# Side-chain substitutions in a nanobody designed against MraZ

The starting design is a 120-residue nanobody (VHH) for which the prediction finds no settled position on its target, the transcriptional regulator MraZ from Succinivibrionaceae. Every structure and binding verdict here is computed rather than measured.

Target sequence: MRSSLLLCGTSEIALDDKGRLAVPARYREILKDECCGECVITRSLFDPCLWLYPKTEWEIAAAALSSLPSLTDELCRSLQRLLLGSAVYVKMDGQSRILLPQELRSAGSISKKAVLIGMQNKFELWSEEILQQQRSRDIQMIADERATLLSHPELKNLKL

Starting nanobody: EVQVVESGGGLVQPGGSLRLSCAASGFSFETYLIIVGWYRQAPGNQHERVAIIGHNGATHYPDSVKGRFTISRDNAKNTGYLQMNSLKSEDTAVYYCAADHFLKGHLRYWGQGTQVTVSS

Predicted starting complex, target first:
């Protein structure tokens, strides 16, 4: 039984005048099978981008978020406000497009072009300009921290 | 070694009940970050998620089992449970326990599965 969703790859996409984006063809059947084309878009916890979840994966994230002690822990409350508070449910239409609401377009600095990146159980959705800056930082971080990465508890047994 | 192991499957008549258990080792259920889920797969079908439960007890069920199945967890014992009542022949499947780590959402730990057969 396939037990884990594997979304990967990068796609440049355009938004139409209403803010809809066409889901790249290679993901359409996966999203139909996984979640009936139902998705959730929210702000990234860590990066200046948006997260786009298949609804079934969002339900796992939402269960984790609702478990946080947000009444007594300011960081937990901030995580809930950012992720749960920004979340918008969307569904692919008959032409496999989803609407990116204006508030989220503004939060992601997205206007007419975006870049969609598969990140295993979800997508990231980026402004092209901001992604280019982020990729430069990613490459530099890996270069600068190479010895630390090789001793990193999660990375030391990685074979590439 | 991180693993989850299911138990409690078996043969039962329609209308009967079973309780499945999911024992985890190599990691702790006491963190807010672990989500426990139950999935099933019948021959020739895609897998179906039948329940998830968060650390504080928040749950989700699809309509096919809602009202009949109850997921629970005992964080101190690193164990999850699925109480299945009013079983139907359509519930026949291999049942799998899964543990998801919220911050490592692409990492999911699966058991080997336990067979549940509902037959008159």
């Amino acid at each position: 039984m396939r037990s884990s969703l594997l979304l990967c790859g990068t796609s440049e996409i355009a938004l139409d005048d209403k803010g809809r984006l066409a889901v790249p063809a290679r993901y359409r059947e996966i999203l139909k099978d996984e979640c009936c084309g139902e998705c959730v878009i929210t702000r990234s916890l860590f990066d200046p981008c948006l997260w786009l979840y298949p609804k079934t994966e969002w339900e796992i994230a939402a269960a984790a978020l609702s478990s946080l002690p947000s009444l007594t822990d300011e960081l937990c409350r901030s995580l809930q406000r950012l992720l749960l508070g920004s979340a918008v449910y969307v569904k692919m239409d008959g032409q496999s497009r989803i609407l990116l609401p204006q508030e989220l377009r503004s939060a992601g600095s997205i206007s007419k072009k975006a870049v969609l990146i598969g990140m295993q159980n979800k997508f990231e959705l980026w402004s092209e300009e901001i992604l280019q800056q982020q990729r430069s930082r990613d490459i530099q971080m890996i270069a600068d921290e190479r010895a630390t990465l090789l001793s990193h508890p999660e990375l030391k047994n990685l074979k590439l | 070694e991180v693993q989850v192991v299911e138990s409690g499957g078996g043969l039962v008549q329609p209308g009967g009940s079973l309780r499945l258990s999911c024992a985890a080792s190599g990691f702790s259920f006491e963190t807010y970050l672990i989500i426990v889920g139950w999935y099933r797969q019948a021959p020739g079908n895609q897998h179906e998620r039948v329940a998830i439960i968060g650390h504080n007890g928040a749950t989700h069920y699809p309509d096919s089992v809602k009202g009949r199945f109850t997921i629970s967890r005992d964080n101190a014992k690193n164990t999850g449970y699925l109480q299945m009542n009013s079983l139907k022949s359509e519930d026949t499947a291999v049942y799998y326990c899964a543990a998801d780590h919220f911050l490592k959402g692409h990492l999911r730990y699966w058991g080997q599965g336990t067979q549940v057969t509902v037959s008159s």

Numbering runs sequentially along each chain and follows no antibody scheme. Substitutions are always in the nanobody, and each variant is compared with the baseline, the best design so far.

## Variant 1: H106N

His106 lies in CDR3, with no assignable contacts in the starting design. The predicted affinity conferred by H106N trails that of the baseline. The nanobody still lacks a reliable placement, so contacts cannot explain the decline. The starting design stays.

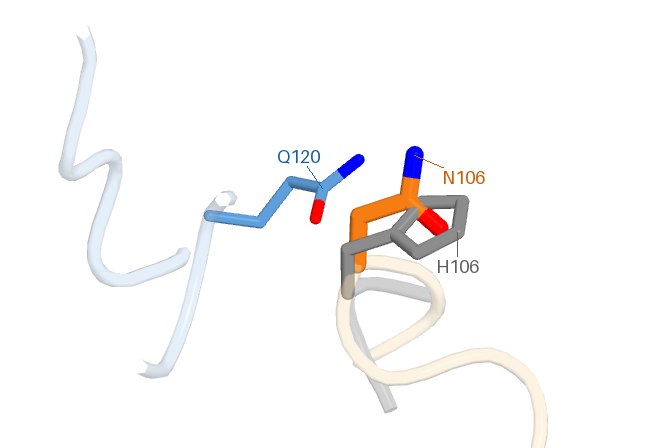
H106N beside target Gln120, with the old side chain gray, the new one orange and the target blue. Here and below, any dashes link polar atoms that lie close in one sampled model; the description keeps to bonds found in a majority of the models.

## Variant 2: I35V

Ile35, in CDR1, likewise has no defined partners. With I35V in place, predicted binding is far stronger than for the baseline. The nanobody now docks convincingly, with Val35 against Ile60, Ala63 and Ala64 on a target helix. Valine keeps isoleucine's branched, nonpolar character with one carbon fewer, which probably lets the helix sit closer. This becomes the baseline.

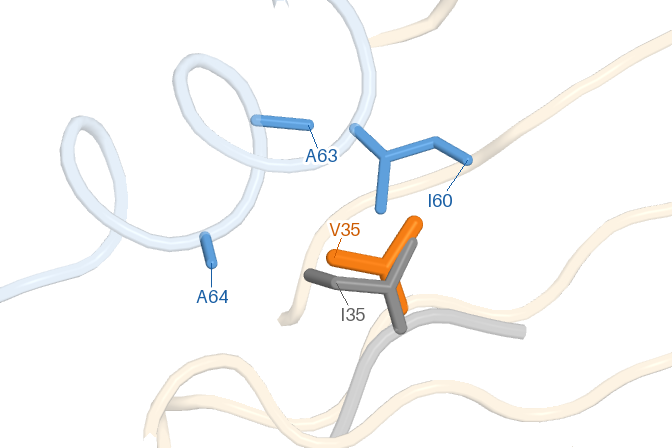
I35V with target Ile60, Ala63 and Ala64.

## Variant 3: L33V, V35I, H106S

In CDR1, Leu33 rests on target Ala64 and Leu68, and Val35 on target Ile60, Ala63 and Ala64. His106 meets target Gln120. The computed verdict for L33V, V35I and H106S is greatly weakened binding. No dependable pose remains. Restoring isoleucine plausibly crowds the helix, though the other substitutions may contribute. None is kept.

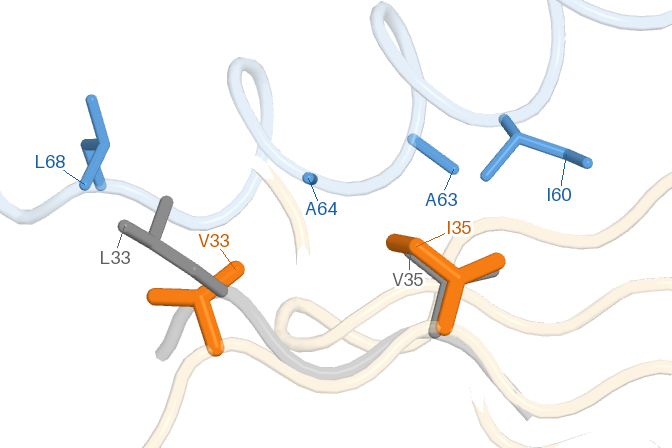
V35I and L33V laid onto the earlier pose, with target Ile60, Ala63, Ala64 and Leu68.

## Variant 4: H106N

H106N now comes on the Val35 background, where His106 lies against target Gln120. The modelled affinity roughly equals the baseline's. Asn106 touches target Gln120 and Asn121 and hydrogen-bonds to the backbone of target Leu5, while nanobody Phe102 loses target Leu45. The gains and the loss may cancel, and the baseline is unchanged.

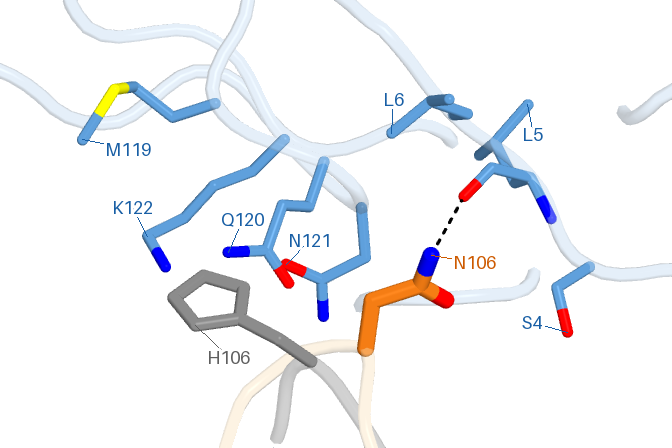
H106N among target residues including Leu5, Gln120 and Asn121.

## Variant 5: G54Y, H60R, F102W

In CDR2, Gly54 grazes target Ala63 and Ser67, and His60 hydrogen-bonds to target Glu59. CDR3's Phe102 nestles among target Leu45, Ala61, Ala64, Leu65 and Leu83. With G54Y, H60R and F102W in place, expected binding is far weaker. The complex becomes uncertain. Either larger aromatic side chain could overfill its space, but their effects are not separated. The baseline stands.

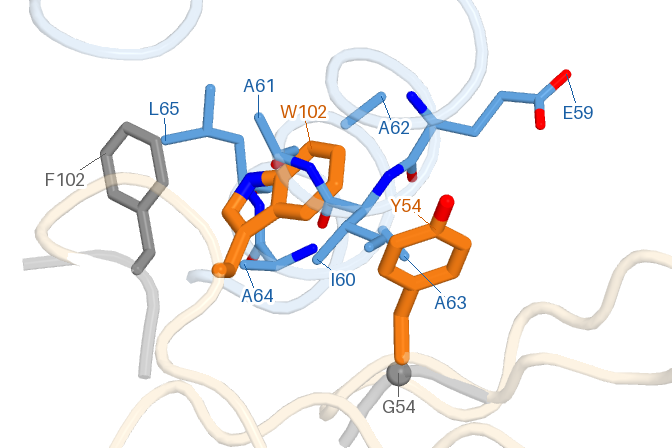
F102W and G54Y laid onto the earlier pose, along target Glu59 through Leu65.

## Variant 6: L33V

L33V alone shortens the CDR1 side chain that reaches target Ala64 and Leu68. The prediction is for greatly weakened binding. Even with Val35 present, the nanobody has no clear docking position. Valine is also nonpolar, so leucine's reach and shape seem to matter here. Leu33 stays.

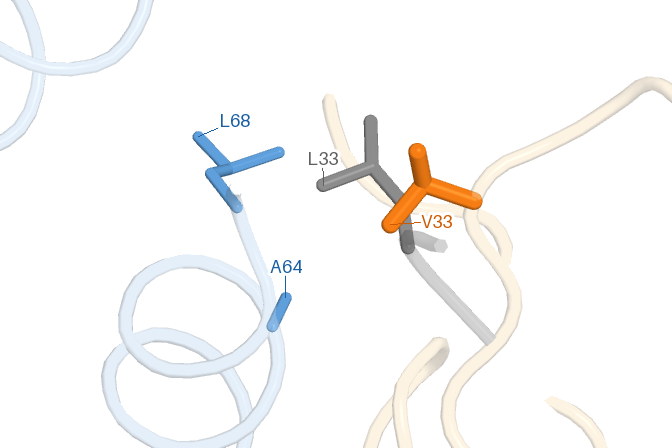
L33V with target Ala64 and Leu68.

## Variant 7: H60F, G105E, R108L

His60 hydrogen-bonds to target Glu59. In CDR3, Gly105 brushes target Asn121, and Arg108 forms a salt bridge with target Glu57. The predicted affinity conferred by H60F, G105E and R108L falls far short of the baseline's.

Phe60 lies on target Glu59, Ala62 and Ala63, Glu105 skims target Gln120, and Leu108 meets target Arg2. Nanobody Asp100 gains a salt bridge to that arginine, Asn56 shifts a hydrogen bond from the backbone of target Ser66 to that of Ser67, and Leu33 loses both partners. Losing this packing and the polar links to both glutamates probably outweighs the gains. The set is dropped.

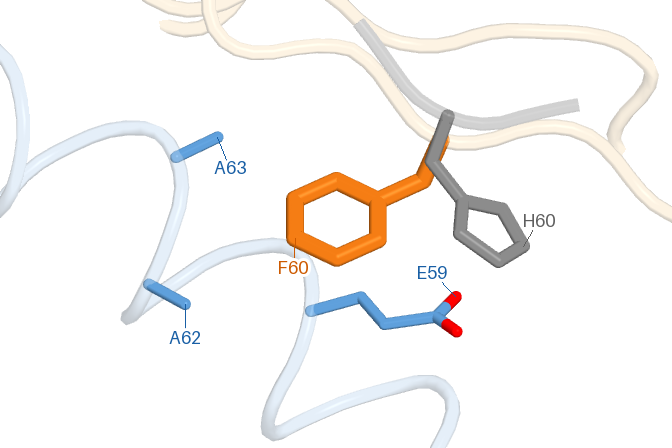
H60F with target Glu59, Ala62 and Ala63.

## Variant 8: Y32D, G54L, R108K

CDR1's Tyr32 leans on target Pro69, Gly54 lightly contacts target Ala63 and Ser67, and Arg108 pairs with target Glu57. With Y32D, G54L and R108K in place, computed binding is far weaker. No trustworthy placement emerges, although lysine preserves the positive charge. Leucine's bulk in a tight space is one possible cause among several. The baseline holds.

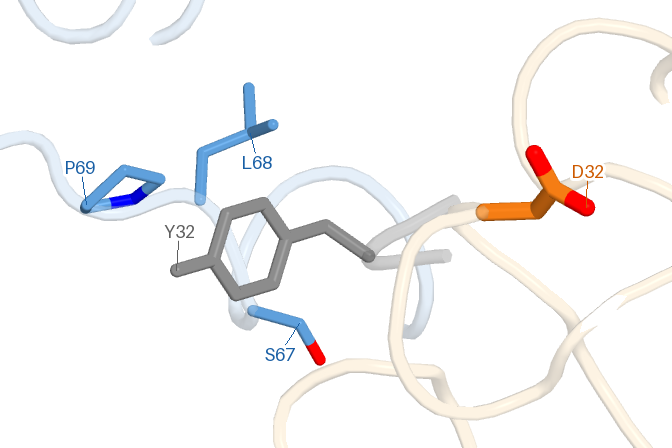
Y32D laid onto the earlier pose, with target Ser67, Leu68 and Pro69.

## Variant 9: G54A, H60R, H106N

Gly54 sits at the edge of target Ala63 and Ser67, His60 bonds to target Glu59, and His106 touches target Gln120. For G54A, H60R and H106N, predicted binding is essentially unchanged.

Ala54 settles on target Ala63, Arg60 forms a salt bridge with target Glu59, and Asn106 keeps the Gln120 contact. Nanobody Trp110 gains a hydrogen bond to target Ser4, while Phe102 loses target Ala64. The combination appears tolerated without net benefit and is not carried forward.

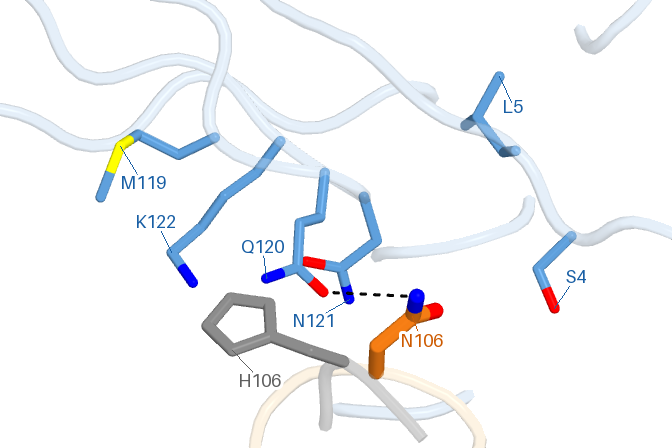
H106N with target residues including Ser4, Gln120 and Asn121.

## Variant 10: L33F, D100G

Leu33 contacts target Ala64 and Leu68, and CDR3's Asp100 lies against target Ile60. The modelled affinity conferred by L33F and D100G trails the baseline's by a wide margin. The pose is unresolved. Phenylalanine may be too bulky, or glycine may remove packing and loosen the loop. Neither is retained.

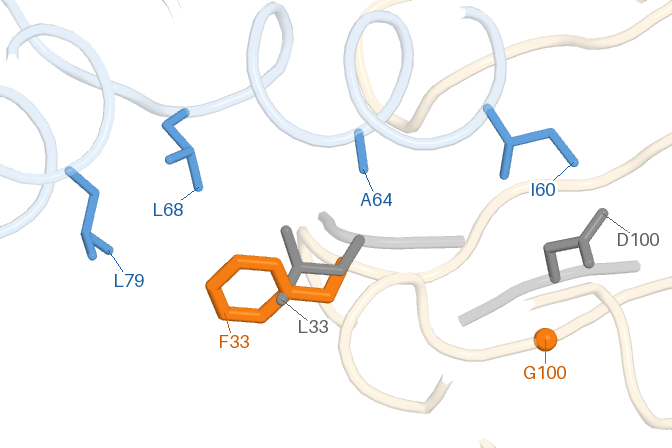
L33F and D100G with target Ile60, Ala64, Leu68 and Leu79.

## Variant 11: H106R, R108T

His106 rests on target Gln120, while Arg108 offsets the charge of target Glu57. With H106R and R108T in place, binding is expected to be far weaker. The nanobody cannot be placed reliably. Threonine cannot form the salt bridge, and an arginine nearby in CDR3 apparently offers no rescue. The baseline stays.

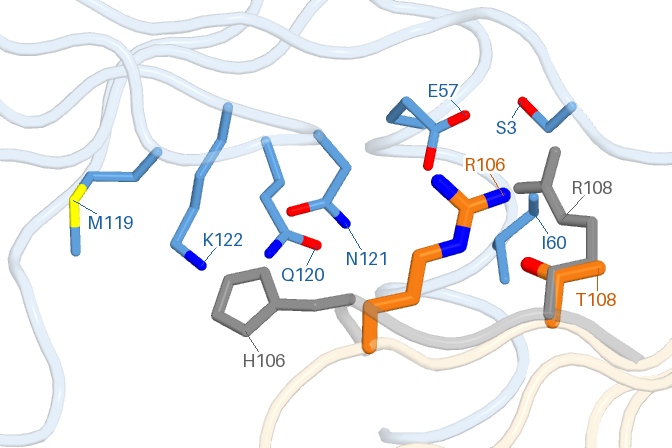
H106R and R108T laid onto the earlier pose, with target residues including Glu57 and Gln120.

## Variant 12: H55Q

CDR2's His55 hydrogen-bonds to target Ser67 through its backbone. The computed call for H55Q is weakened binding. Gln55 keeps that bond, and nanobody Lys104 gains a salt bridge with target Glu154. However, Tyr32 loses target Pro69, Leu33 loses target Ala64, and Asn56 trades the backbone of target Ser66 for that of Ser67. Histidine may help position the neighbouring loops, and it stays.

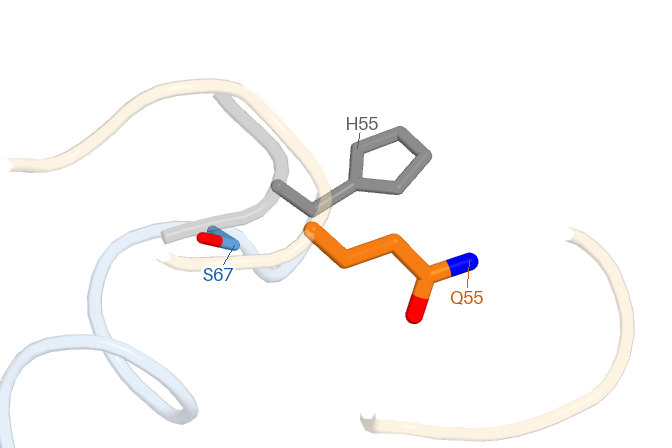
H55Q with target Ser67.

## Variant 13: A58L, H106G

CDR2's Ala58 only just reaches target Ser66, and His106 lies on target Gln120. The predicted affinity conferred by A58L and H106G exceeds the baseline's. Leu58 presses against target Ala63, while Gly106 merely skirts target Gln120 and Asn121. Added nonpolar contact, a less crowded CDR3 or both could be responsible. The pair enters the baseline.

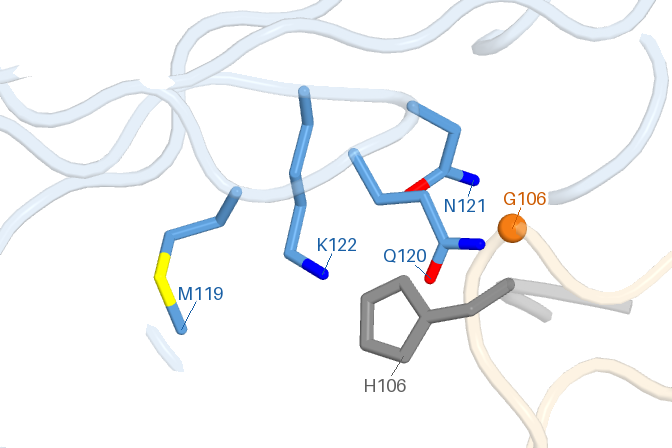
H106G with target Met119, Gln120, Asn121 and Lys122.

## Variant 14: G105T, R108F

Gly105 makes glancing contact with target Asn121, and Arg108 still pairs with target Glu57. With G105T and R108F in place, modelled binding is far weaker than for the new baseline. No convincing complex forms. Loss of the salt bridge is a likely cause, although threonine could also strain the loop. Both are dropped.

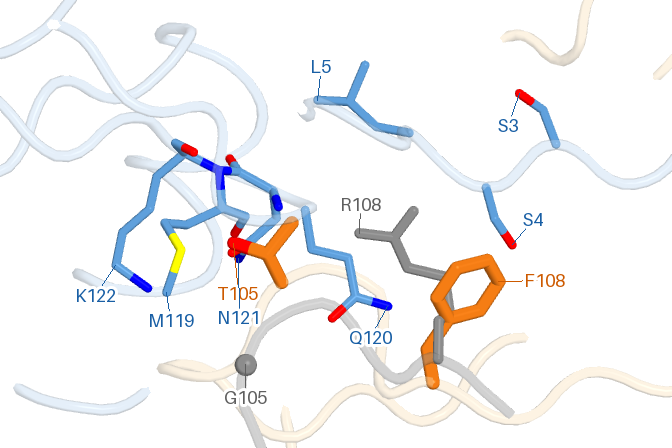
R108F and G105T laid onto the earlier pose, with target residues including Ser4, Gln120 and Asn121.

## Variant 15: G54S

G54S adds a small polar side chain where glycine grazes target Ala63 and Ser67. Predicted binding is greatly weakened. The docking position becomes uncertain. Since alanine is tolerated in variant 9, serine's hydroxyl may be the problem, entering a tight space without a good hydrogen-bond partner. The baseline holds.

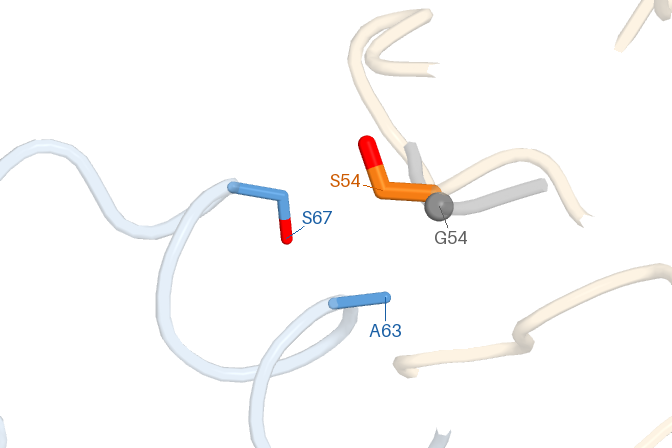
G54S with target Ala63 and Ser67.

## Variant 16: H55M, N56L, H60G

These CDR2 residues all make hydrogen bonds: His55 through its backbone to target Ser67, Asn56 to target Ser66 and Ser67, and His60 to target Glu59. The computed affinity conferred by H55M, N56L and H60G lags far behind the baseline's.

Met55 keeps the backbone bond, Leu56 only leans on target Ser67, and Gly60 has no lasting contact. Nanobody Leu33, Arg49 and Ile52 lose packing against target Ala64, Thr56 and Glu59, respectively. Stripping away polar links probably loosens the wider interface. The set is rejected.

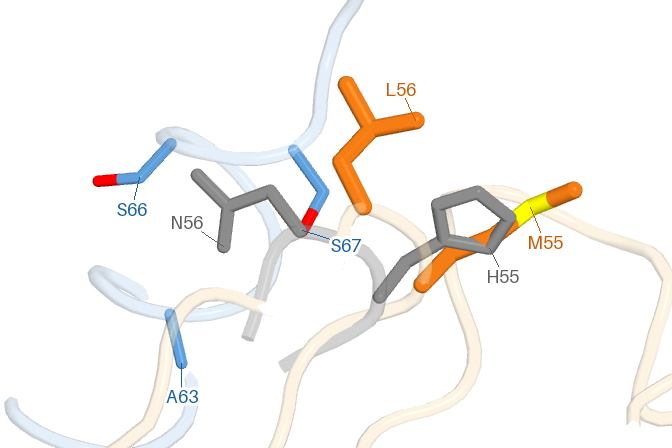
N56L and H55M with target Ala63, Ser66 and Ser67.

## Variant 17: H55L

H55L puts a nonpolar side chain on the residue whose backbone bonds to target Ser67. With it in place, expected binding is weaker. The bond survives, and nanobody Tyr32 gains target Ser67 and Leu68. Yet Leu33 loses target Ala64 and Leu68, and framework Tyr96 loses target Arg2. As with glutamine, the cost appears indirect. His55 remains.

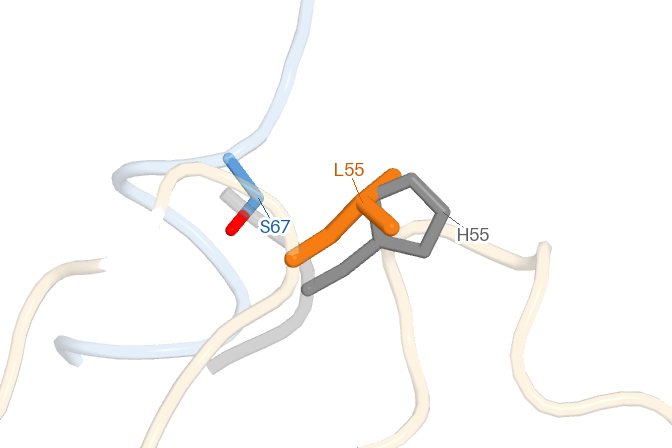
H55L with target Ser67.

## Variant 18: Y32I, G54A, H60I

Tyr32 touches target Pro69, Gly54 brushes target Ala63 and Ser67, and His60 hydrogen-bonds to target Glu59. For Y32I, G54A and H60I, the prediction is improved binding.

Ile32 lies against target Ser67 and Leu68, and Ala54 meets target Ala63, which nanobody Leu58 no longer packs against. Ile60 contacts target Glu59 without the hydrogen bond. A closer nonpolar fit along the helix may explain the gain, but no single substitution can be credited. All three are kept.

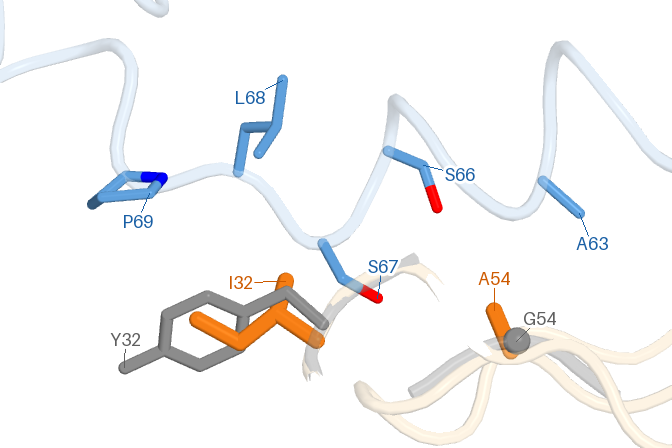
Y32I and G54A with target Ala63 and Ser66 through Pro69.

## The final design and what the target wants

Variant 18 is the best overall, with predicted binding far stronger than the starting design's. It carries Y32I, I35V, G54A, A58L, H60I and H106G.

Final nanobody: EVQVVESGGGLVQPGGSLRLSCAASGFSFETILIVVGWYRQAPGNQHERVAIIAHNGLTIYPDSVKGRFTISRDNAKNTGYLQMNSLKSEDTAVYYCAADHFLKGGLRYWGQGTQVTVSS

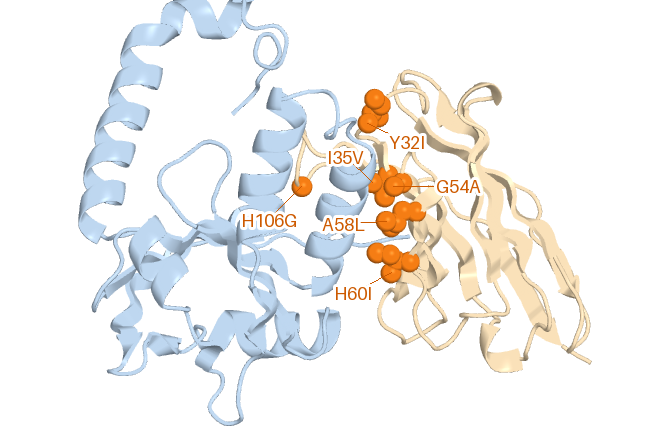
The final complex, with the target pale blue, the nanobody pale orange and side chains that differ from the start as orange spheres.

The predictions favor closely sized nonpolar side chains along the target helix from Thr56 to Ser67. The clearest cases are nanobody Val35 and Leu33, where isoleucine and valine, respectively, fare far worse. Phe102 occupies a nonpolar patch formed by target Leu45, Ala61, Leu65 and Leu83.

Polar contacts surround this core. Nanobody Arg108 and Arg49 pair with target Glu57 and Glu59, Asn56 bonds to target Ser66 and Ser67, and framework His47, Tyr96 and Trp110 meet target Arg2. Every variant replacing Arg108, Asn56 or Phe102 fares far worse, though always with other substitutions present.

Nanobody positions 60 and 106 are more permissive, and Ile32, Ala54, Leu58, Ile60 and Gly106 are supported only in combination. The predictions favor keeping histidine at position 55 and glycine or alanine at 54, while avoiding a hydroxyl or, probably, bulk at 54, and any change that pulls Leu33 off the target.